Let's start with a tryptophan. It sits on a beta strand of our target, a putative quinol monooxygenase from Mammaliicoccus sciuri, and a nanobody leans on it with both its framework and its CDR3 loop. Every structure I describe is computed, and every binding outcome is inferred from those models rather than measured.

Here is the target: MVEKDYVYCTAIIKSTNKVDYDQLIDIFKELEKNTSEEEGCISFQVIPMLKEKGTIALWEVWKDKEAFYKHHSFSHTIRIAEQKLTEVIVFESSVKLEI

And here is the starting nanobody: QVQLVETGGGLVQPGGSLRLSCAASGFTFSSNAMGWARQVPGKGLEWVSYIYTDGYTYYQDSVKGRFTISRDNAKSTVYLQMNSLKPEDTAVYYCATGNGDYPPFFGNASWGQGTQVTVSS

Modelled complex:
Amino acid sequence: MVEKDYVYCTAIIKSTNKVDYDQLIDIFKELEKNTSEEEGCISFQVIPMLKEKGTIALWEVWKDKEAFYKHHSFSHTIRIAEQKLTEVIVFESSVKLEI
Amino acid sequence: QVQLVETGGGLVQPGGSLRLSCAASGFTFSSNAMGWARQVPGKGLEWVSYIYTDGYTYYQDSVKGRFTISRDNAKSTVYLQMNSLKPEDTAVYYCATGNGDYPPFFGNASWGQGTQVTVSS
Repeated sequence: MVEKDYVYCTAIIKSTNKVDYDQLIDIFKELEKNTSEEEGCISFQVIPMLKEKGTIALWEVWKDKEAFYKHHSFSHTIRIAEQKLTEVIVFESSVKLEI
Repeated sequence: QVQLVETGGGLVQPGGSLRLSCAASGFTFSSNAMGWARQVPGKGLEWVSYIYTDGYTYYQDSVKGRFTISRDNAKSTVYLQMNSLKPEDTAVYYCATGNGDYPPFFGNASWGQGTQVTVSS
């Protein structure tokens, strides 16, 4: 039975080709590690997709909306976002979120 | 309508093996990636393994080398062979169809009812 109180997010992101795909995966696996240590992060998975399409899926499970919003304020998140290594193609969530 | 039926769960001792099967119907199986997720009580769903339409596979780090995902498009079935099972593999395992090459979204996914895997001595 799925926990109903958690916030589930899926993002499909695509490489901007500033780094090669394998390097992009290594960068995002470090983000996965740091994000998994955040209070309120239940799960954060970086799922490589087809390399020729340059895409990655992010599967995210948050305790609540505030955990989701706080994630975007941490330095490990901002540092990666500022590099413009990816663009979000699709974002879906189990609850309405301000994005 | 999409139907996914998981089978093959059960109680097994640490180090044992199980093979999960997921029979799918109601969609074009060969055009969709397929996956196995699991849920430990009190935790959210997490992806265990995923197989793309071209046969490329993903495994979460904790199961690499122990689990093998496969698909049989002629039978519209996806499998998860689980070897060297550990107590931490105890969970309900769900089969899911993707959205083409993408993993399913929680709100738009078709999930089976799940099959319980329990690894205990």

I number both chains sequentially, without an antibody scheme, which makes our tryptophan W59. The binder's framework residues L45 and W47 meet it, as does F106 of CDR3. The rest of that loop reaches across target T10, I12 and A57, while CDR2 lies along target I47 to L50. We judge each mutant against the best design so far, which I call the incumbent.

So here's the deal with the Y58L, D101N, N108M mutant: it is predicted to bind far worse. In the incumbent, binder Y58 rests on target I47 and P48, binder D101 forms a salt bridge with target K53, and binder N108 just brushes target E92. The mutant has no reliable pose. Losing the ring or the charge could matter, but we can't separate the swaps.

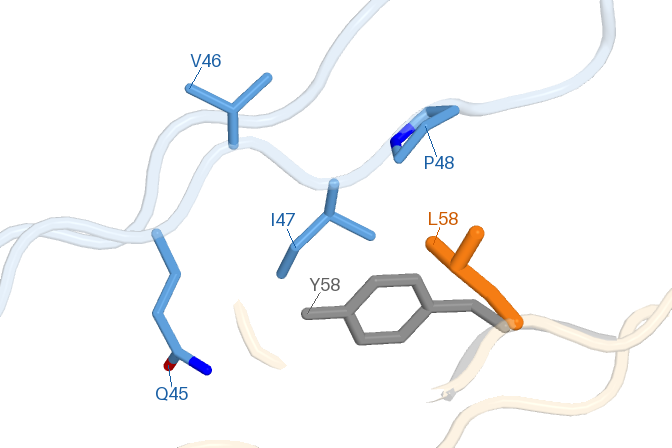
Y58L is overlaid on the incumbent's pose near target I47 and P48, with the old side chain gray, the new one orange and the target residues blue. Throughout, dashed lines are the polar contacts of just the one model drawn; only those that persist from model to model count as bonds in the text.

One would expect the D54A, D101Y, F105V mutant to bind far more weakly than the incumbent. Binder D54 sits near target E52, so removing its like charge looks harmless. But the salt bridge goes too, as does the binder's F105 ring, which covers target T10, I12, V90 and E92. Valine probably can't span that patch, although the modelled complex is too uncertain to show us.

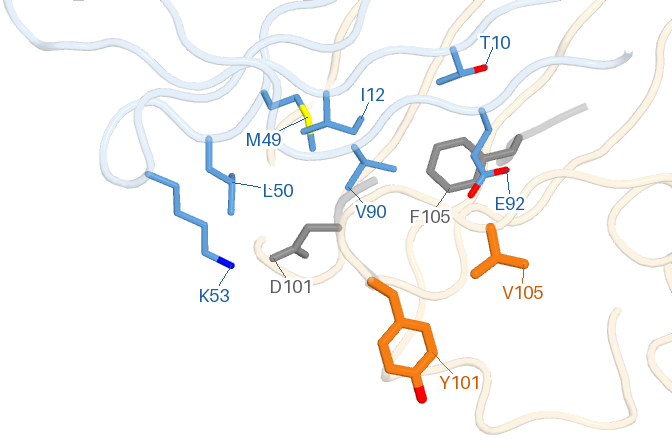
D101Y and F105V are overlaid on the incumbent's pose among target T10, I12, K53, V90 and E92.

The predicted effect of F106I on binding is a reduction. The binder's phenylalanine touches target V2, Y8, W59 and S94, and isoleucine keeps only Y8 and W59. Binder L45 also loses its backbone hydrogen bond to target Y8. With the loop as it stands, the smaller side chain seems to fill this corner less well.

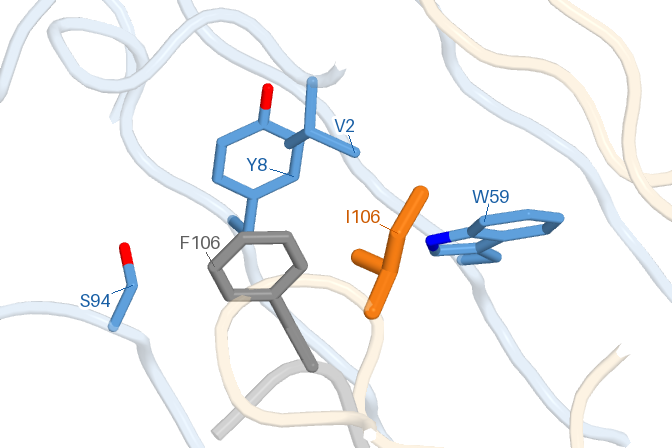
F106I is shown with target V2, Y8, W59 and S94.

Here's the story with Y52M: it is modelled to bind worse. Binder Y52 hydrogen-bonds to the backbone of target P48 and lies against M49 and L50. Methionine has neither ring nor hydroxyl, and the mutant can't be placed with confidence. I infer that this version of CDR2 draws some support from the tyrosine.

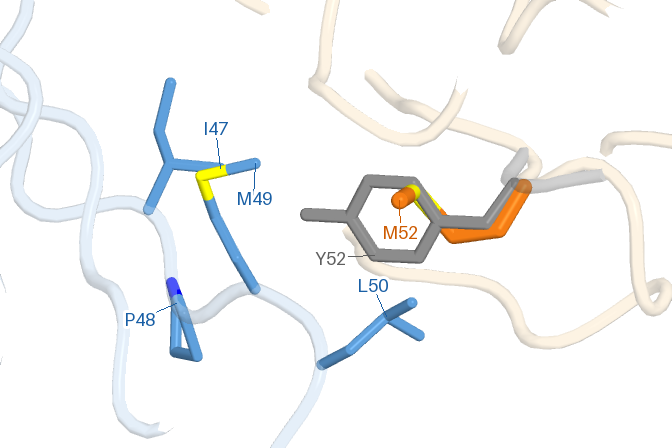
Y52M is overlaid on the incumbent's pose beside target P48, M49 and L50.

We would expect the D54F, Y58V, D101I mutant to hold the target far more weakly. It removes the charge near target E52, the ring on target I47 and P48, and the partner of target K53, and no convincing complex emerges. All the replacements are hydrophobic, so greasiness alone is apparently not enough.

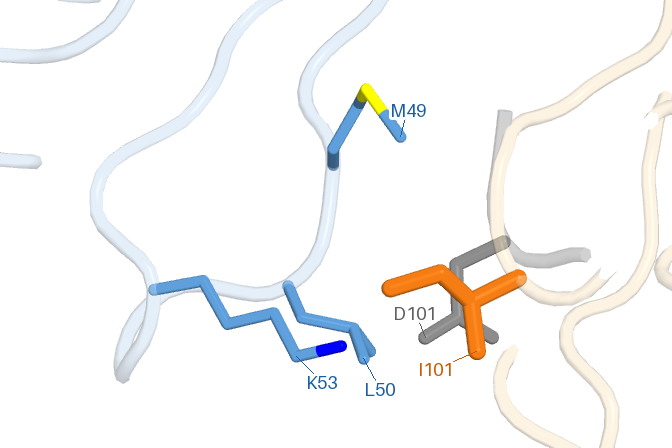
D101I is overlaid on the incumbent's pose near target M49, L50 and K53.

The computed effect of D101A, P103R and F106V together is a large drop in binding. Besides deleting the salt bridge and shrinking the side chain on target W59, this mutant puts arginine where binder P103 nestles against target M49 and A57. Burying a charge there is plausibly costly, but we have no trustworthy pose to check.

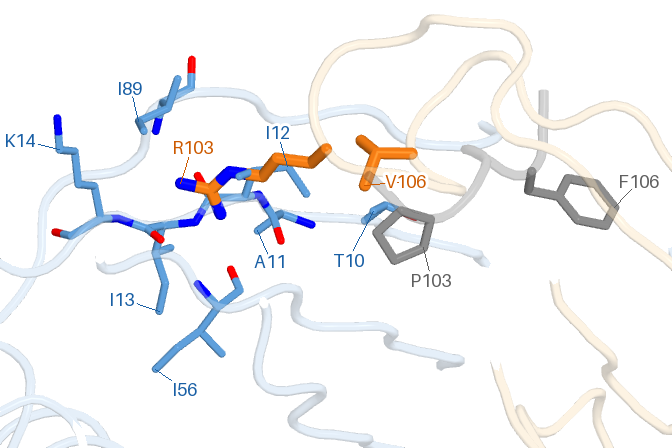
P103R and F106V are overlaid on the incumbent's pose, with target T10 through K14, I56 and I89.

So here's the deal with P103I, F106I and G107R: the mutant is predicted to bind better, and it becomes the incumbent. Where proline touches target M49 and A57, binder I103 reaches target T10, I47, A57 and W59. Binder I106 keeps the phenylalanine's partners and adds a backbone hydrogen bond to target E92. Binder R107, replacing a glycine with no stable contact, leans on E92 and bonds to it through the backbone too. Elsewhere, binder L45 gains packing against target Y8, and binder Y52 lets go of target L50.

Remember that F106I alone is predicted to hurt. Its new neighbours may reseat the loop so that isoleucine fits, but no single swap gets the credit.

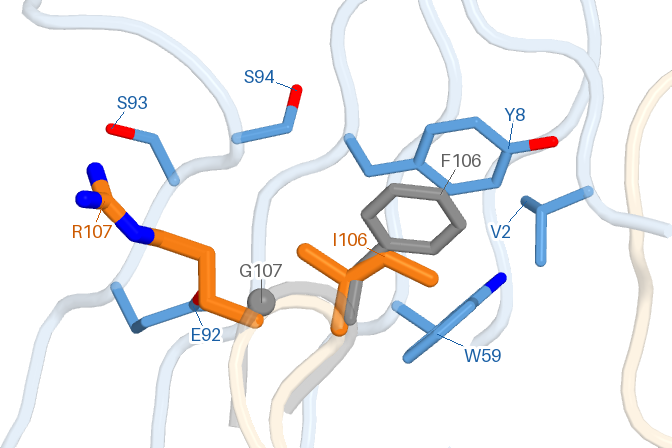
F106I and G107R are shown with target Y8, W59, E92 and S94.

One would expect the Y52S, Y56M, I106K mutant to bind far more weakly than this new incumbent. None of the new side chains keeps a lasting contact. Binder position 52 leaves target P48 and M49, position 56 loses its light touch on M49, and position 106 abandons the corner around target Y8 and W59. Binder W111 picks up W59, but other contacts loosen. A charged lysine likely suits that aromatic corner poorly, though it has company here.

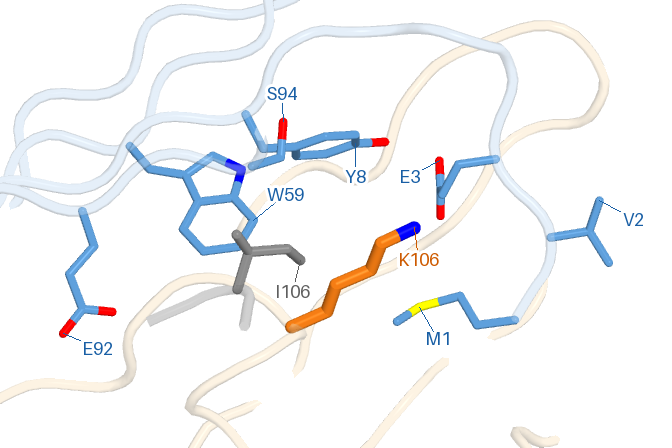
I106K is shown with target V2, Y8, W59, E92 and S94.

The effect of Y52N, Y102F and P104E on predicted binding is a reduction. Binder N52 only grazes target L50, without the tyrosine's hydrogen bond. Binder position 102 shifts from target I12 and M49 to I47, M49 and A57. Binder E104 finds no steady partner where proline lightly touches target T10 and W59. Neighbouring contacts change as well, which suggests a rearranged loop without telling us which swap is responsible.

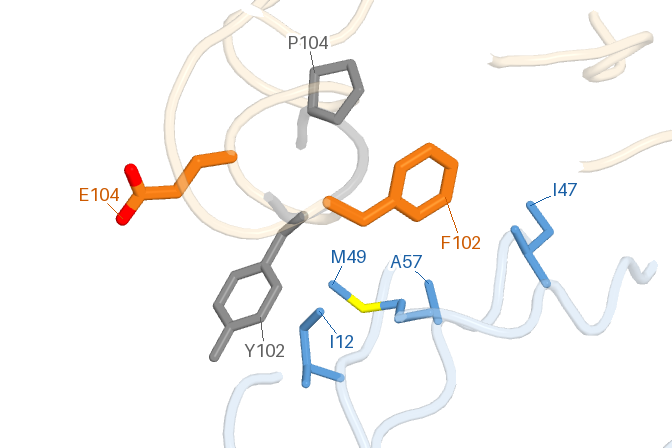
Y102F and P104E are shown with target I12, I47, M49 and A57.

Here's how Y58M comes out: it is predicted to bind far worse. The binder's tyrosine lies on target I47 and P48, and with methionine there is no dependable pose. Aromatic rings stack well on proline, so a flexible chain is probably a poor substitute. That also fits the earlier mutants with leucine or valine here.

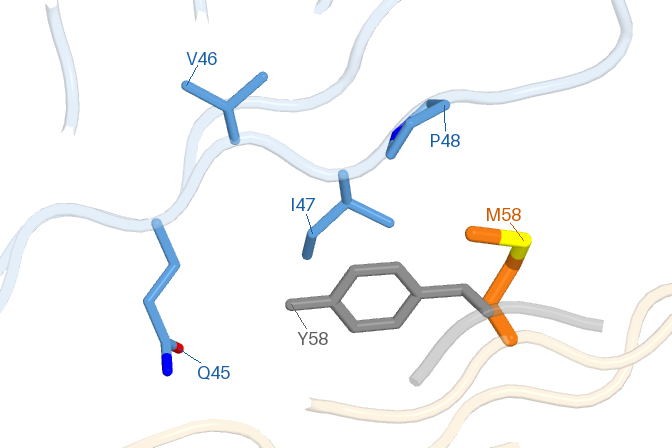
Y58M is shown beside target Q45 through P48.

We would expect the Y52T, D54T, R107K mutant to bind much less tightly. It alters the binder's contacts with target P48 and M49 in CDR2 and with target E92 in CDR3, while removing the like charge near target E52. Its placement is uncertain, so the contacts can't apportion the loss.

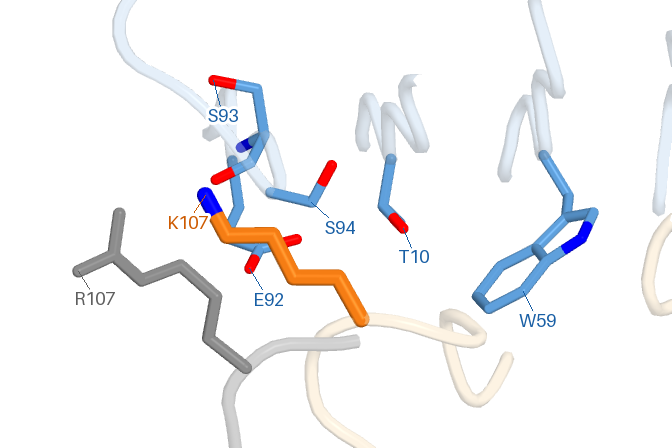
R107K is overlaid on the incumbent's pose near target W59, E92, S93 and S94.

The modelled effect of R107K alone is a large reduction in binding. Binder R107 packs and bonds with target E92, whereas the lysine mutant settles into no clear pose. Both residues are positive, so charge seems insufficient. Perhaps the shape and hydrogen bonding of arginine's flat end group matter.

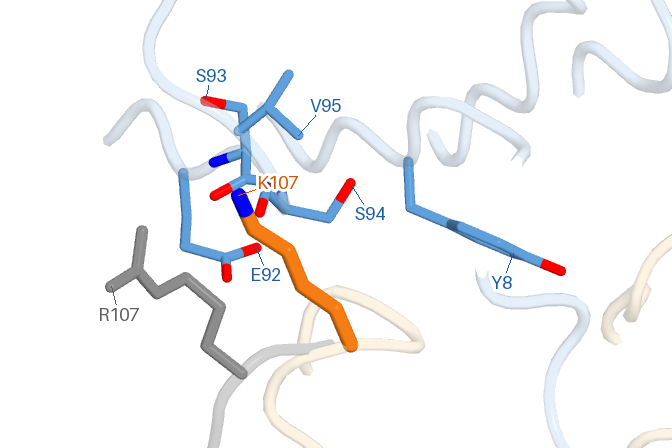
R107K is overlaid on the incumbent's pose with target Y8 and E92 through V95.

So here's the deal with I103Y: it is computed to bind far worse. Binder I103 fits among target T10, I47, A57 and W59, and tyrosine yields no credible complex. My reading is that a long ring with a polar tip is too much for this hollow.

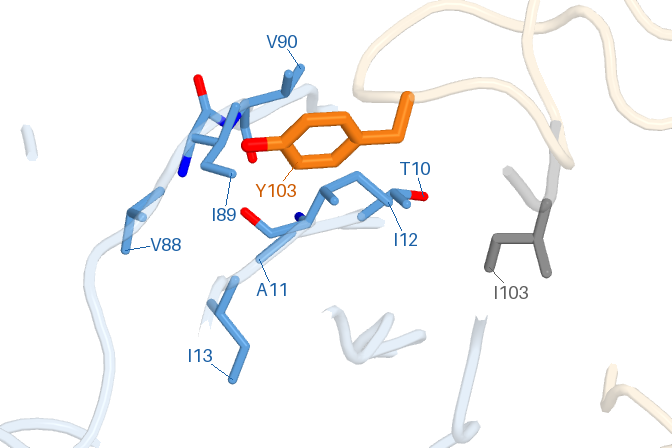
I103Y is overlaid on the incumbent's pose, with target T10 through I13 and V88 through V90.

One would expect the Y52E, I103L, R107N mutant to bind about as tightly as the incumbent, which stays. Binder E52 trades the bond to target P48 for one to the L50 backbone and a salt bridge with K53, while binder Y56 takes over target P48 and M49. Binder L103 keeps only target I47 and A57, and binder N107 bonds to the backbone of target S93 instead of to E92. Binder I106 also loses its bond to E92, and binder D61 its salt bridge with target K29. Gains and losses appear to cancel.

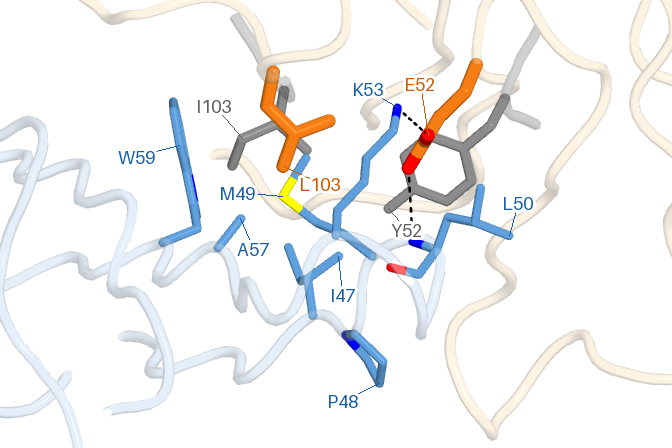
I103L and Y52E are shown with target I47, P48, L50, K53, A57 and W59.

The predicted effect of Y58W on binding is an improvement, and we carry it forward. The binder's tryptophan has the same partners as the tyrosine, target I47 and P48, so no new contact explains the gain. A broader ring may simply cover them better.

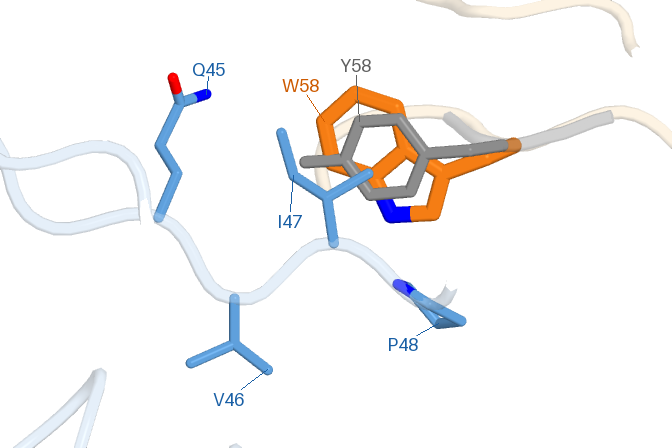
Y58W is shown beside target Q45 through P48.

Here's the story with N108G: it is predicted to bind about the same, and the incumbent stays. Asparagine and glycine both merely skim target E92, so this binder side chain seems to contribute little.

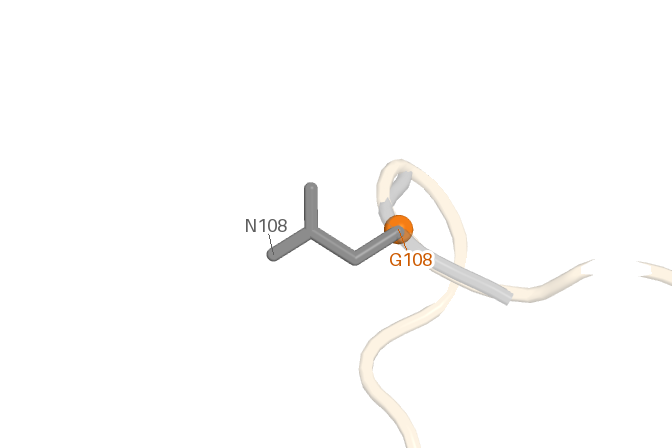
N108G is shown with no target residue near enough to draw.

We would expect the F105N mutant to bind far more weakly. A small polar amide replaces the binder's ring over target T10, I12, V90 and E92, and the pose becomes unreliable. This largely nonpolar patch seems to want a broad hydrophobic cover, in keeping with the earlier mutant containing F105V.

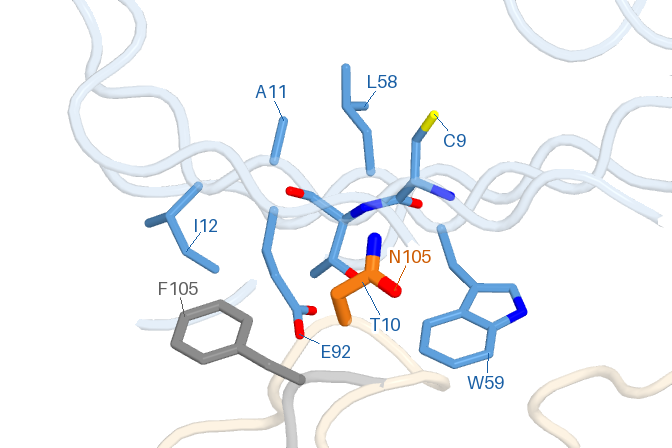
F105N is overlaid on the incumbent's pose near target T10, I12, W59 and E92.

The computed effect of Y52N on binding is an improvement, making this mutant the incumbent. The binder gives up its tyrosine's bond to target P48 and its packing on M49, and asparagine only brushes target L50. Binder Y50 now meets M49, while binder F105 loses target I12. These contacts don't clearly explain the gain. Perhaps asparagine makes room for Y50 with W58 present, since the earlier swaps at position 52 all come without that tryptophan.

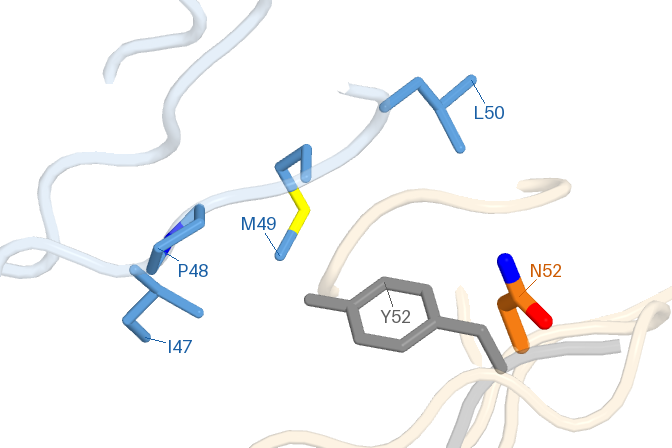
Y52N is shown with target I47 through L50.

That leaves our best design, which carries Y52N, Y58W, P103I, F106I and G107R. It has a confidently modelled interface and is predicted to bind far better than the start.

Here is its sequence: QVQLVETGGGLVQPGGSLRLSCAASGFTFSSNAMGWARQVPGKGLEWVSYINTDGYTWYQDSVKGRFTISRDNAKSTVYLQMNSLKPEDTAVYYCATGNGDYIPFIRNASWGQGTQVTVSS

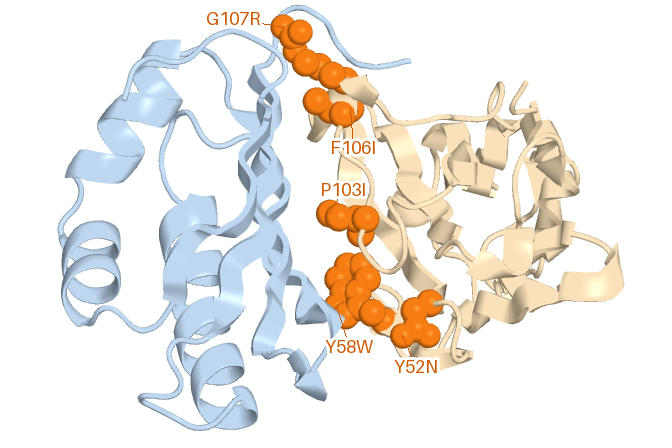
The whole final complex is shown with the target pale blue, the binder pale orange and the side chains that differ from the start as orange spheres.

So what does this target want? The predictions favor a broad hydrophobic face across its strands, with binder L45 and W47, which we never vary, adding backbone hydrogen bonds. They favor an aromatic ring at binder position 58, preferably tryptophan, on target I47 and P48, and phenylalanine at binder position 105 over target T10 and V90. They also favor binder I103, I106 and R107 as a set, with the isoleucines against target W59 and the arginine hydrogen-bonding along target E92 to S94. Binder position 52 depends on context, with asparagine preferred over tyrosine in the final setting. Binder D101 is never swapped alone and ends up against target L50, so the value of its original salt bridge remains open.

On the binder, the predictions warn against methionine at 58, a bulky ring at 103, a small polar residue at 105 and lysine at 107. With less certainty, they also argue against putting a charge at 103 or 106, beside the target tryptophan where we began.